# Mutating an antibody Fv against SdhE

The target was the bacterial FAD assembly factor SdhE: MTTEAELNRLKWQCRRGMLELDLFLQNFLEGSYNKLPQKDQGLFAELLSNTDQDLYAWLTGQEEPSNEAFKRMVKLIRQQPKTIF

The starting Fv, with VH and VL each numbered sequentially, was: VH: EVQLQESGPSLVKPSQTLSLTCSVTGDSVTFFQWSWIRKFPGNKLEYMGYINFDGSTFYHPSLKSRISITRDTSKNQYYLQLNSVTTEDTATYYCARGLGKYWGQGTSVTVSS VL: DIVLTQSPATLSVTPGDSVSLSCRASQSVDNNLHWYQQKSHESPRLLIKYATRLLSGIPSRFSGSGSGTDFTLSINSVETEDFGMYFCQQVYNKSRTFGGGTKLEIK

Predicted structure:
């Protein structure tokens, strides 16, 4: 289970300063993260350690990660509706 | 293995609409951004536009009044329509995924009366 | 519109030479600059993304440098398979403009 302190850290890490990238990450954190198995919650946290440029290219569909687990996580994030808060 | 293949007419008359198909295997057109690029005689490349995984599109401003990019997810294909062609639209047309790691082989289109 | 100017238009070299190809952007594109190779009768091949990042499977004799407006593709010790067209492309905005190309040909 993700603690409140861990969730606050993730909220900070999802704020990258790029509008479209932030929308992907924040919508996923708000809408789907808590429903993930604990292993996949860890994978999402690990994904956030990648550069903004890589995350942007992956989430906008321009590239895919070489890491197979990241490929799956990116697909899940992209499937989240871009609903504004 | 991801593969892209362009198909369509090799000759189109001026003022007609050029219609091309990109058939995609090894990926889904709903998972990536899919582009059209053309190469003119004289080796000049032009990025024409894309359709994204969510169906949203971008068109190069110089083509925006004439271009349409669509898809058929059931056939795993996406399409280029270019209206009101002239001889200046004579080019090799490529489909490509995203940043251009995967390209089709290209299809030569001549616009001539 | 972002314009990319490549120079020289043609570069004639002998295999084994080291060369540099220039791409200049009309405005800053940060590091959002890609390099492609296109040989006769082939589709373009992405060599370098984001100015400096070599794609997997591309020989290490290729390298990229620069940021902002001035970019360079370098080939250390040109091989016979390297002859062909080289294009830069900006990916800073959605127009994704290509440069005019440099032809690398055998001397």
């Amino acid at each position: 289970m993700t603690t409140e302190a861990e969730l606050n850290r993730l909220k900070w890490q999802c704020r990258r300063g790029m509008l479209e990238l932030d929308l992907f990450l924040q919508n996923f954190l708000e809408g789907s993260y808590n429903k993930l198995p604990q292993k996949d919650q860890g994978l999402f946290a690990e994904l956030l350690s990648n550069t903004d440029q890589d995350l942007y290219a992956w989430l906008t569909g321009q590239e895919e990660p070489s890491n197979e687990a990241f490929k799956r996580m990116v697909k899940l994030i992209r499937q989240q509706p871009k609903t504004i808060f | 293995e991801v593969q892209l293949q362009e198909s369509g007419p090799s000759l189109v008359k001026p003022s007609q609409t050029l219609s091309l198909t990109c058939s995609v295997t090894g990926d889904s057109v709903t998972f990536f951004q899919w582009s059209w690029i053309r190469k003119f005689p004289g080796n000049k490349l032009e990025y024409m536009g894309y359709i994204n995984f969510d169906g949203s599109t971008f068109y190069h401003p110089s083509l925006k009044s004439r271009i349409s990019i669509t898809r058929d997810t059931s056939k795993n294909q996406y399409y280029l329509q270019l209206n009101s062609v002239t001889t200046e639209d004579t080019a090799t047309y490529y489909c490509a995924r995203g940043l251009g790691k995967y390209w089709g082989q290209g299809t030569s289109v001549t616009v001539s009366s | 519109d972002i314009v990319l100017t490549q120079s020289p238009a043609t570069l004639s070299v002998t295999p084994g030479d080291s060369v540099s190809l220039s791409c200049r952007a009309s405005q800053s594109v940060d590091n959002n600059l890609h390099w492609y190779q296109q040989k006769s009768h082939e589709s373009p091949r992405l060599l370098i993304k984001y100015a400096t990042r070599l794609l997997s499977g591309i020989p290490s004799r290729f390298s990229g440098s620069g940021s902002g407006t001035d970019f360079t593709l370098s080939i250390n010790s040109v091989e016979t398979e390297d002859f062909g067209m080289y294009f830069c492309q900006q990916v800073y905005n959605k127009s994704r403009t290509f440069g005019g190309g440099t032809k690398l040909e055998i001397k």

All structures and outcomes here were computed, and none was measured at the bench.

Mutant 1. VH Q33Y/R97H with VL N32F made predicted affinity fall sharply relative to the starting design, the first parent. In that parent, VH Gln33 shared a backbone hydrogen bond with SdhE Gly61, VH Arg97 formed a salt bridge with SdhE Glu64, and VL Asn32 hydrogen-bonded to SdhE Gln53. The mutant could not be placed reliably on the target, so its contacts were unknown and no single mutation could be blamed.

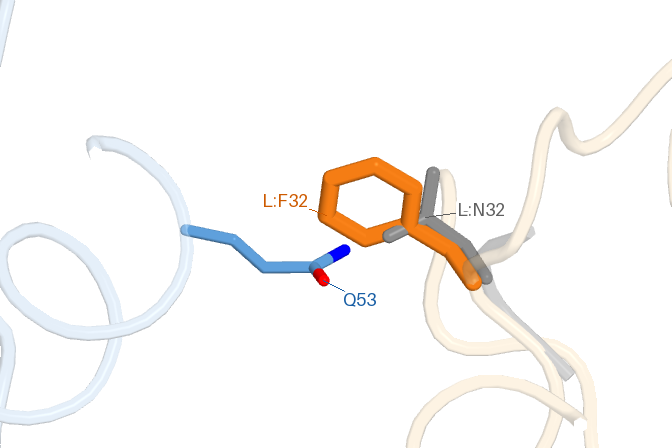
VL N32F near SdhE Gln53, with the mutant laid onto the parent's pose, the old side chain in gray, the new one in orange and target residues in blue. Dashes in these pictures mark polar contacts in a single prediction; only those that persist from model to model count as bonds in the text.

Mutant 2. VL Y50T, in CDR-L2, came out behind the parent in the prediction. Tyrosine had rested against SdhE Gln53, and threonine did too, so the list of contacts did not explain the decline. Plausibly, a short, branched side chain covered less of the glutamine than a broad aromatic ring.

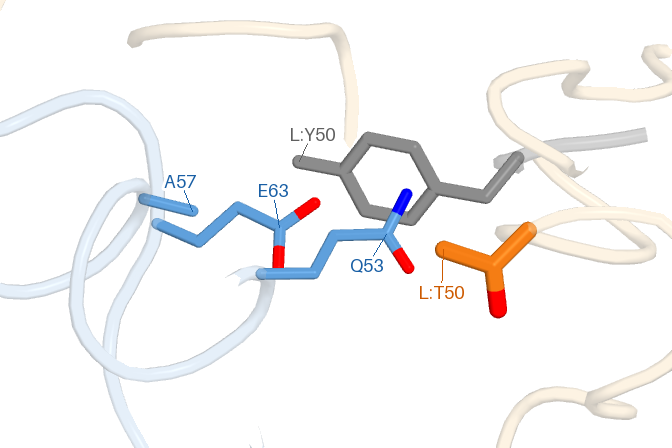
VL Y50T with SdhE Gln53, Ala57 and Glu63.

Mutant 3. VL N32H, in CDR-L1, was predicted to be deleterious. Asparagine had hydrogen-bonded to SdhE Gln53, whereas histidine only grazed it. Histidine can also donate and accept hydrogen bonds, but its ring holds those groups in different places, and it apparently offered too little packing to compensate.

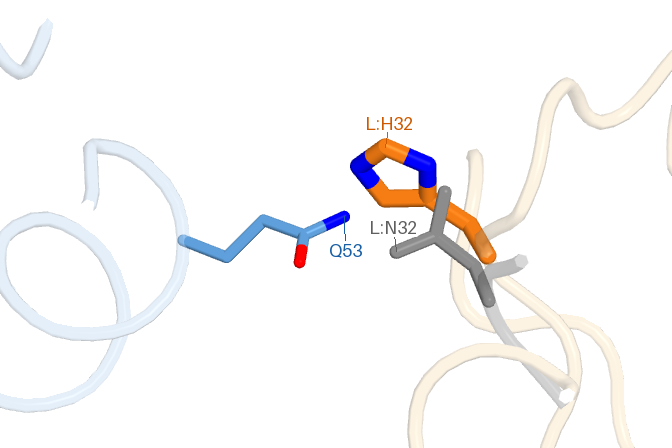
VL N32H beside SdhE Gln53.

Mutant 4. With VL Y50A, the Fv was less likely to bind, by the model. Replacing the ring with a methyl group left little contact with SdhE Gln53, and VH Leu99 also stopped packing against SdhE Glu63. Together with the threonine result, this suggested that the bulk of VL Tyr50 helped to seat this part of the interface.

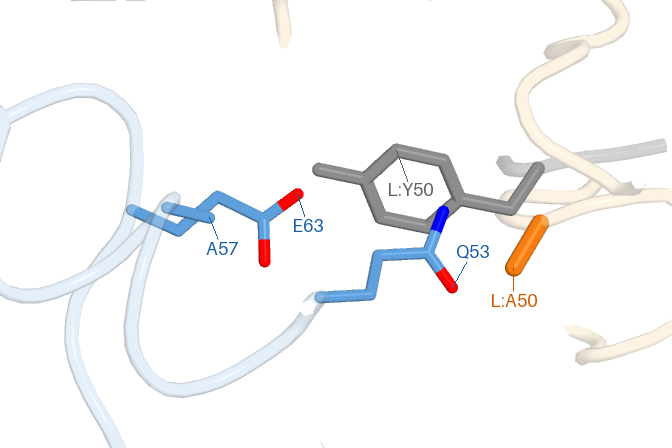
VL Y50A with SdhE Gln53, Ala57 and Glu63.

Mutant 5. VH F32K/N52G with VL R96K lowered predicted affinity. In CDR-H1, VH Phe32 had lain against SdhE Gly61 and Glu64; lysine lost Gly61 but added a salt bridge to Glu64. VH Gly52 gave up the asparagine's hydrogen bond to the backbone of SdhE Thr60, while VL Lys96, like the arginine, bonded to SdhE Gln62. Nearby, VH Gln33 gained packing on Gln62 and VH Phe53 lost it on Gly61. The new charge pair evidently did not outweigh the combined costs.

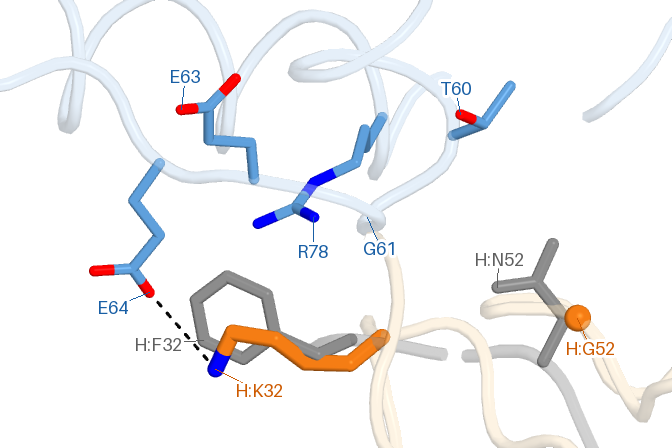
VH F32K/N52G with SdhE Thr60, Gly61, Glu63, Glu64 and Arg78.

Mutant 6. VH F31V with VL R53H came out behind in the prediction. VH Val31 kept the backbone hydrogen bond to SdhE Arg78 but lost the phenylalanine's packing against SdhE Lys75. VL Arg53 had formed a salt bridge with SdhE Asp54, whereas histidine, shorter and mostly uncharged, found no lasting partner. Either loss could have been responsible.

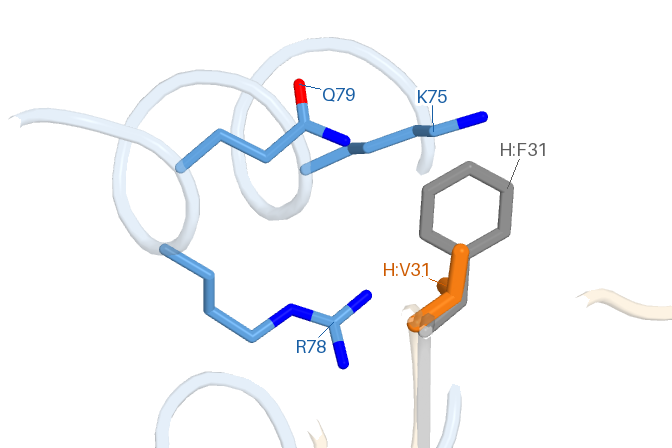
VH F31V with SdhE Lys75, Arg78 and Gln79.

Mutant 7. VH F31D, in CDR-H1, raised predicted affinity. Aspartate still packed against SdhE Lys75, as phenylalanine had, and added a salt bridge to it. The backbone hydrogen bond to SdhE Arg78 dropped out, but VH Phe32 now leaned on that arginine. A carboxylate probably suited this positively charged stretch of helix better than a nonpolar side chain did. This mutant became the parent.

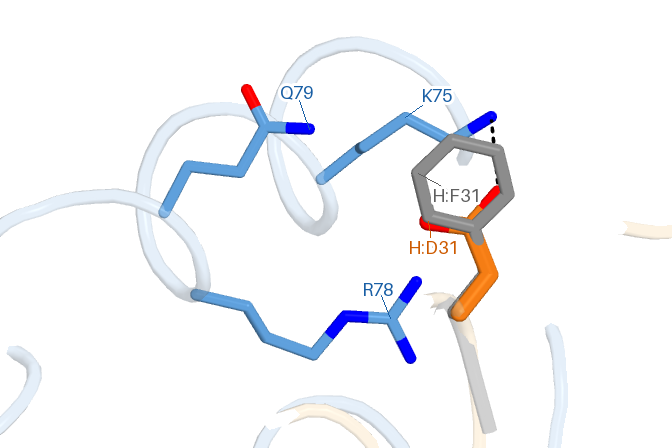
VH F31D with SdhE Lys75, Arg78 and Gln79.

Mutant 8. VL R96K, in CDR-L3, was predicted to be neutral, and the parent was retained. Both basic side chains hydrogen-bonded to SdhE Gln62, so lysine appeared to be an adequate substitute. VH Gln33 gained packing on Gln62 while VH Arg97 lost its salt bridge to SdhE Glu64, with no clear net effect.

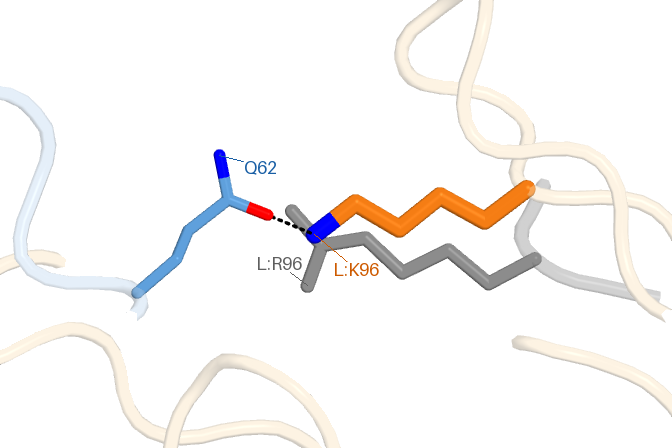
VL R96K beside SdhE Gln62.

Mutant 9. VH N52G with VL N32W made the Fv more likely to bind, by the model. VL Trp32 traded the asparagine's hydrogen bond to SdhE Gln53 for packing across SdhE Met18, Gln53 and Tyr56, a surface well suited to a large indole ring. VH Gly52 again gave up the bond to SdhE Thr60. Elsewhere, VL Lys94 gained a salt bridge to SdhE Glu20, VH Asp31 bonded through its backbone to SdhE Arg78, and VH Gln33 packed on SdhE Gln62. VH Phe32 lost its packing on Arg78, VH Phe53 its packing on SdhE Gly61, and VH Arg97 its bridge to SdhE Glu64. This comparison could not separate the two mutations, and both passed into the new parent.

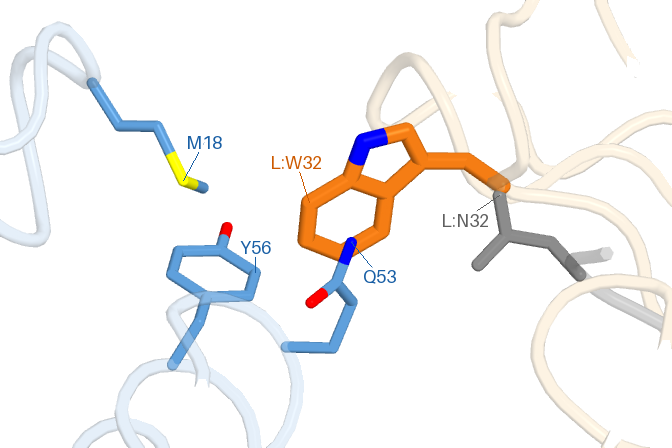
VL N32W with SdhE Met18, Gln53 and Tyr56.

Mutant 10. VH G98A with VL K49R/Y50I was predicted to be strongly deleterious. In the parent, VH Gly98 of CDR-H3 brushed SdhE Gln62, the framework residue VL Lys49 formed a salt bridge with SdhE Glu63, and VL Tyr50 packed on SdhE Gln53. No dependable binding mode emerged for the mutant. Removing the tyrosine ring had been unfavorable before, but the other mutations may also have contributed.

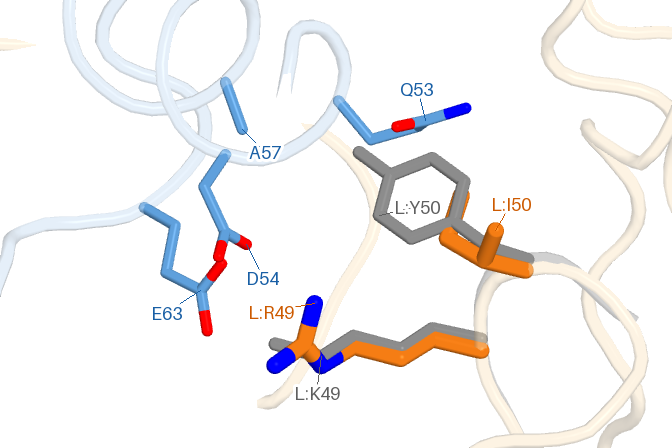
VL K49R/Y50I with SdhE Gln53, Asp54, Ala57 and Glu63, the mutant laid onto the parent's pose.

Mutant 11. VH F32Q with VL W32Q came out far behind in the prediction. VH Gln32 only skimmed the SdhE loop from Gly61 to Glu64, where phenylalanine had packed. VL Gln32 hardly reached SdhE Gln53 and lost SdhE Met18 and Tyr56. The VL Lys94 bridge to SdhE Glu20 disappeared, although the VH Arg97 bridge to Glu64 returned. Flexible polar side chains seemed poor replacements for these flat aromatic faces.

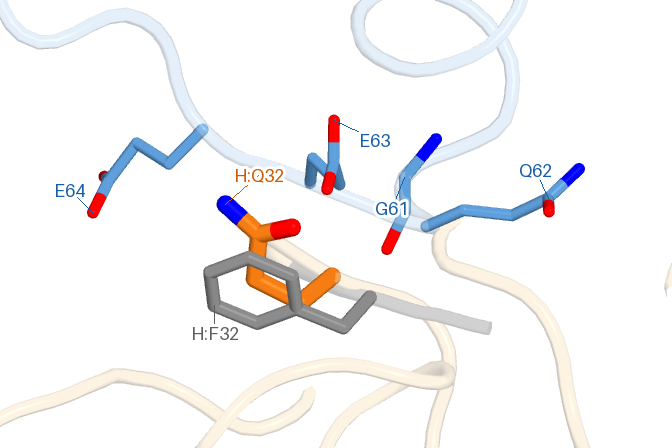
VH F32Q with SdhE Gly61, Gln62, Glu63 and Glu64.

Mutant 12. VL R96K, now in the parent carrying VL Trp32, left predicted affinity about unchanged. Here arginine made only glancing contact with SdhE Gln62, and lysine restored a hydrogen bond to it. That bond apparently added little, perhaps because it merely replaced bonds to water. The mutation was not carried forward.

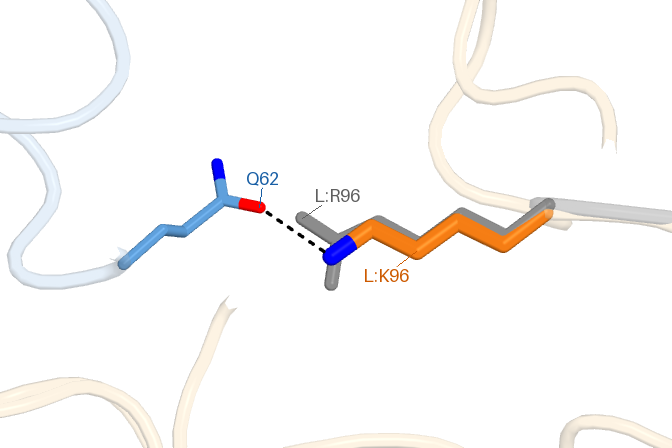
VL R96K beside SdhE Gln62.

Mutant 13. With VL W32Q alone, predicted affinity fell. The tryptophan's packing on SdhE Met18, Gln53 and Tyr56 shrank to a faint contact with Gln53. Again VL Lys94 lost SdhE Glu20 and VH Arg97 regained SdhE Glu64. This isolated a contribution from the tryptophan. Because the fall was smaller than in mutant 11, it also implied that VH Phe32 mattered.

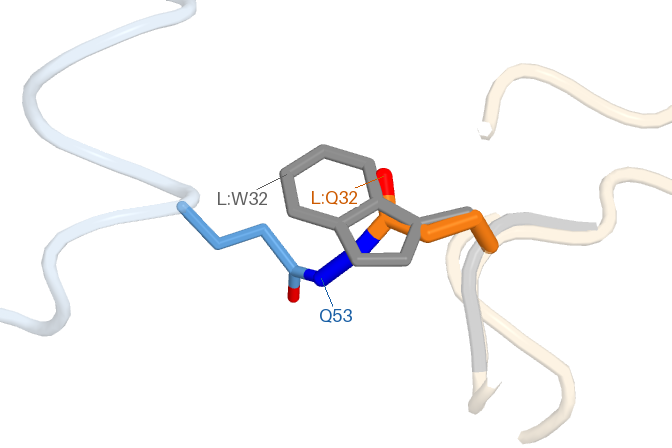
VL W32Q beside SdhE Gln53, with the parent laid onto the mutant's pose.

Mutant 14. VL W32L was less likely to bind than the parent, by the model. Leucine packed against SdhE Gln53 but did not extend to SdhE Met18 or Tyr56, and the VL Lys94 bridge to SdhE Glu20 was lost once more. Hydrophobicity alone therefore seemed insufficient, with the reach and breadth of the indole the likelier advantage.

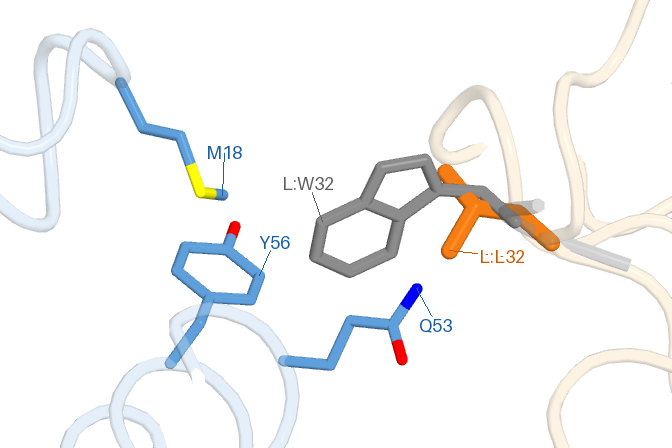
VL W32L with SdhE Met18, Gln53 and Tyr56.

Mutant 15. VH F53Y/L99I with VL N31S was predicted to be beneficial. In CDR-H2, VH Tyr53 kept the phenylalanine's packing on SdhE Thr60 and Arg78 but not on SdhE Phe24. VH Ile99, like leucine, made a backbone hydrogen bond with SdhE Gln62 and packed on Gln62 and Glu63. VL Ser31 lost the asparagine's hydrogen bond to SdhE Gln53 and scarcely met that residue. These contacts did not explain the gain, and no mutation could be credited individually. All three were kept.

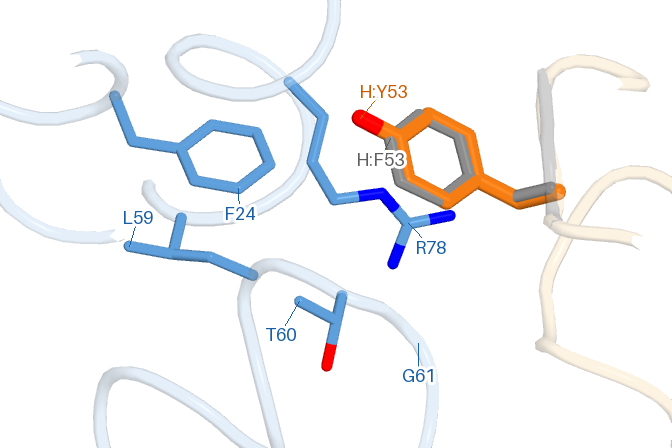
VH F53Y with SdhE Phe24, Leu59, Thr60, Gly61 and Arg78.

Mutant 15 was the best design overall, with a confidently modelled interface and a predicted affinity far above that of the starting Fv. It carried VH F31D/N52G/F53Y/L99I and VL N31S/N32W.

Its sequence was: VH: EVQLQESGPSLVKPSQTLSLTCSVTGDSVTDFQWSWIRKFPGNKLEYMGYIGYDGSTFYHPSLKSRISITRDTSKNQYYLQLNSVTTEDTATYYCARGIGKYWGQGTSVTVSS VL: DIVLTQSPATLSVTPGDSVSLSCRASQSVDSWLHWYQQKSHESPRLLIKYATRLLSGIPSRFSGSGSGTDFTLSINSVETEDFGMYFCQQVYNKSRTFGGGTKLEIK

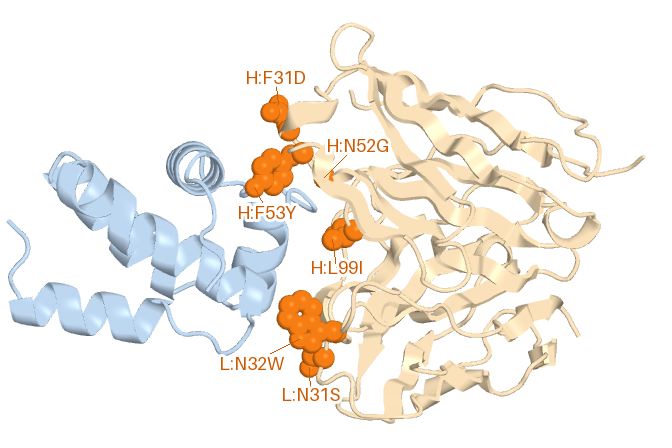
The whole final complex, with SdhE in pale blue, the Fv in pale orange and side chains that differ from the start as orange spheres.

Against SdhE, the predictions favored aromatic packing flanked by complementary charges. The best-supported choices were tryptophan at VL 32, spanning SdhE Met18, Gln53 and Tyr56, tyrosine at VL 50 against SdhE Gln53, and aspartate at VH 31 opposite SdhE Lys75. Phenylalanine at VH 32, lying on SdhE Gly61 and Glu64, had less direct support.

The best model also held the SdhE loop at Gly61 and Gln62 through the backbones of VH Gln33 and Ile99, and placed the ring of VH Tyr53 against SdhE Thr60 and Arg78. Basic side chains at VL 49, 53 and 94 paired with SdhE Glu63, Asp54 and Glu20, respectively, although none was mutated alone. VL 96 accepted either arginine or lysine, and the design advanced despite losing the polar contacts of VH 52, VH 97 and VL 31.

Above all, the predictions argued against replacing the rings at VL 32, VL 50 and probably VH 32 with smaller or more flexible side chains. They favored giving up a ring for a matching charge at VH 31, but elsewhere an added salt bridge or hydrogen bond was no guarantee of higher predicted affinity.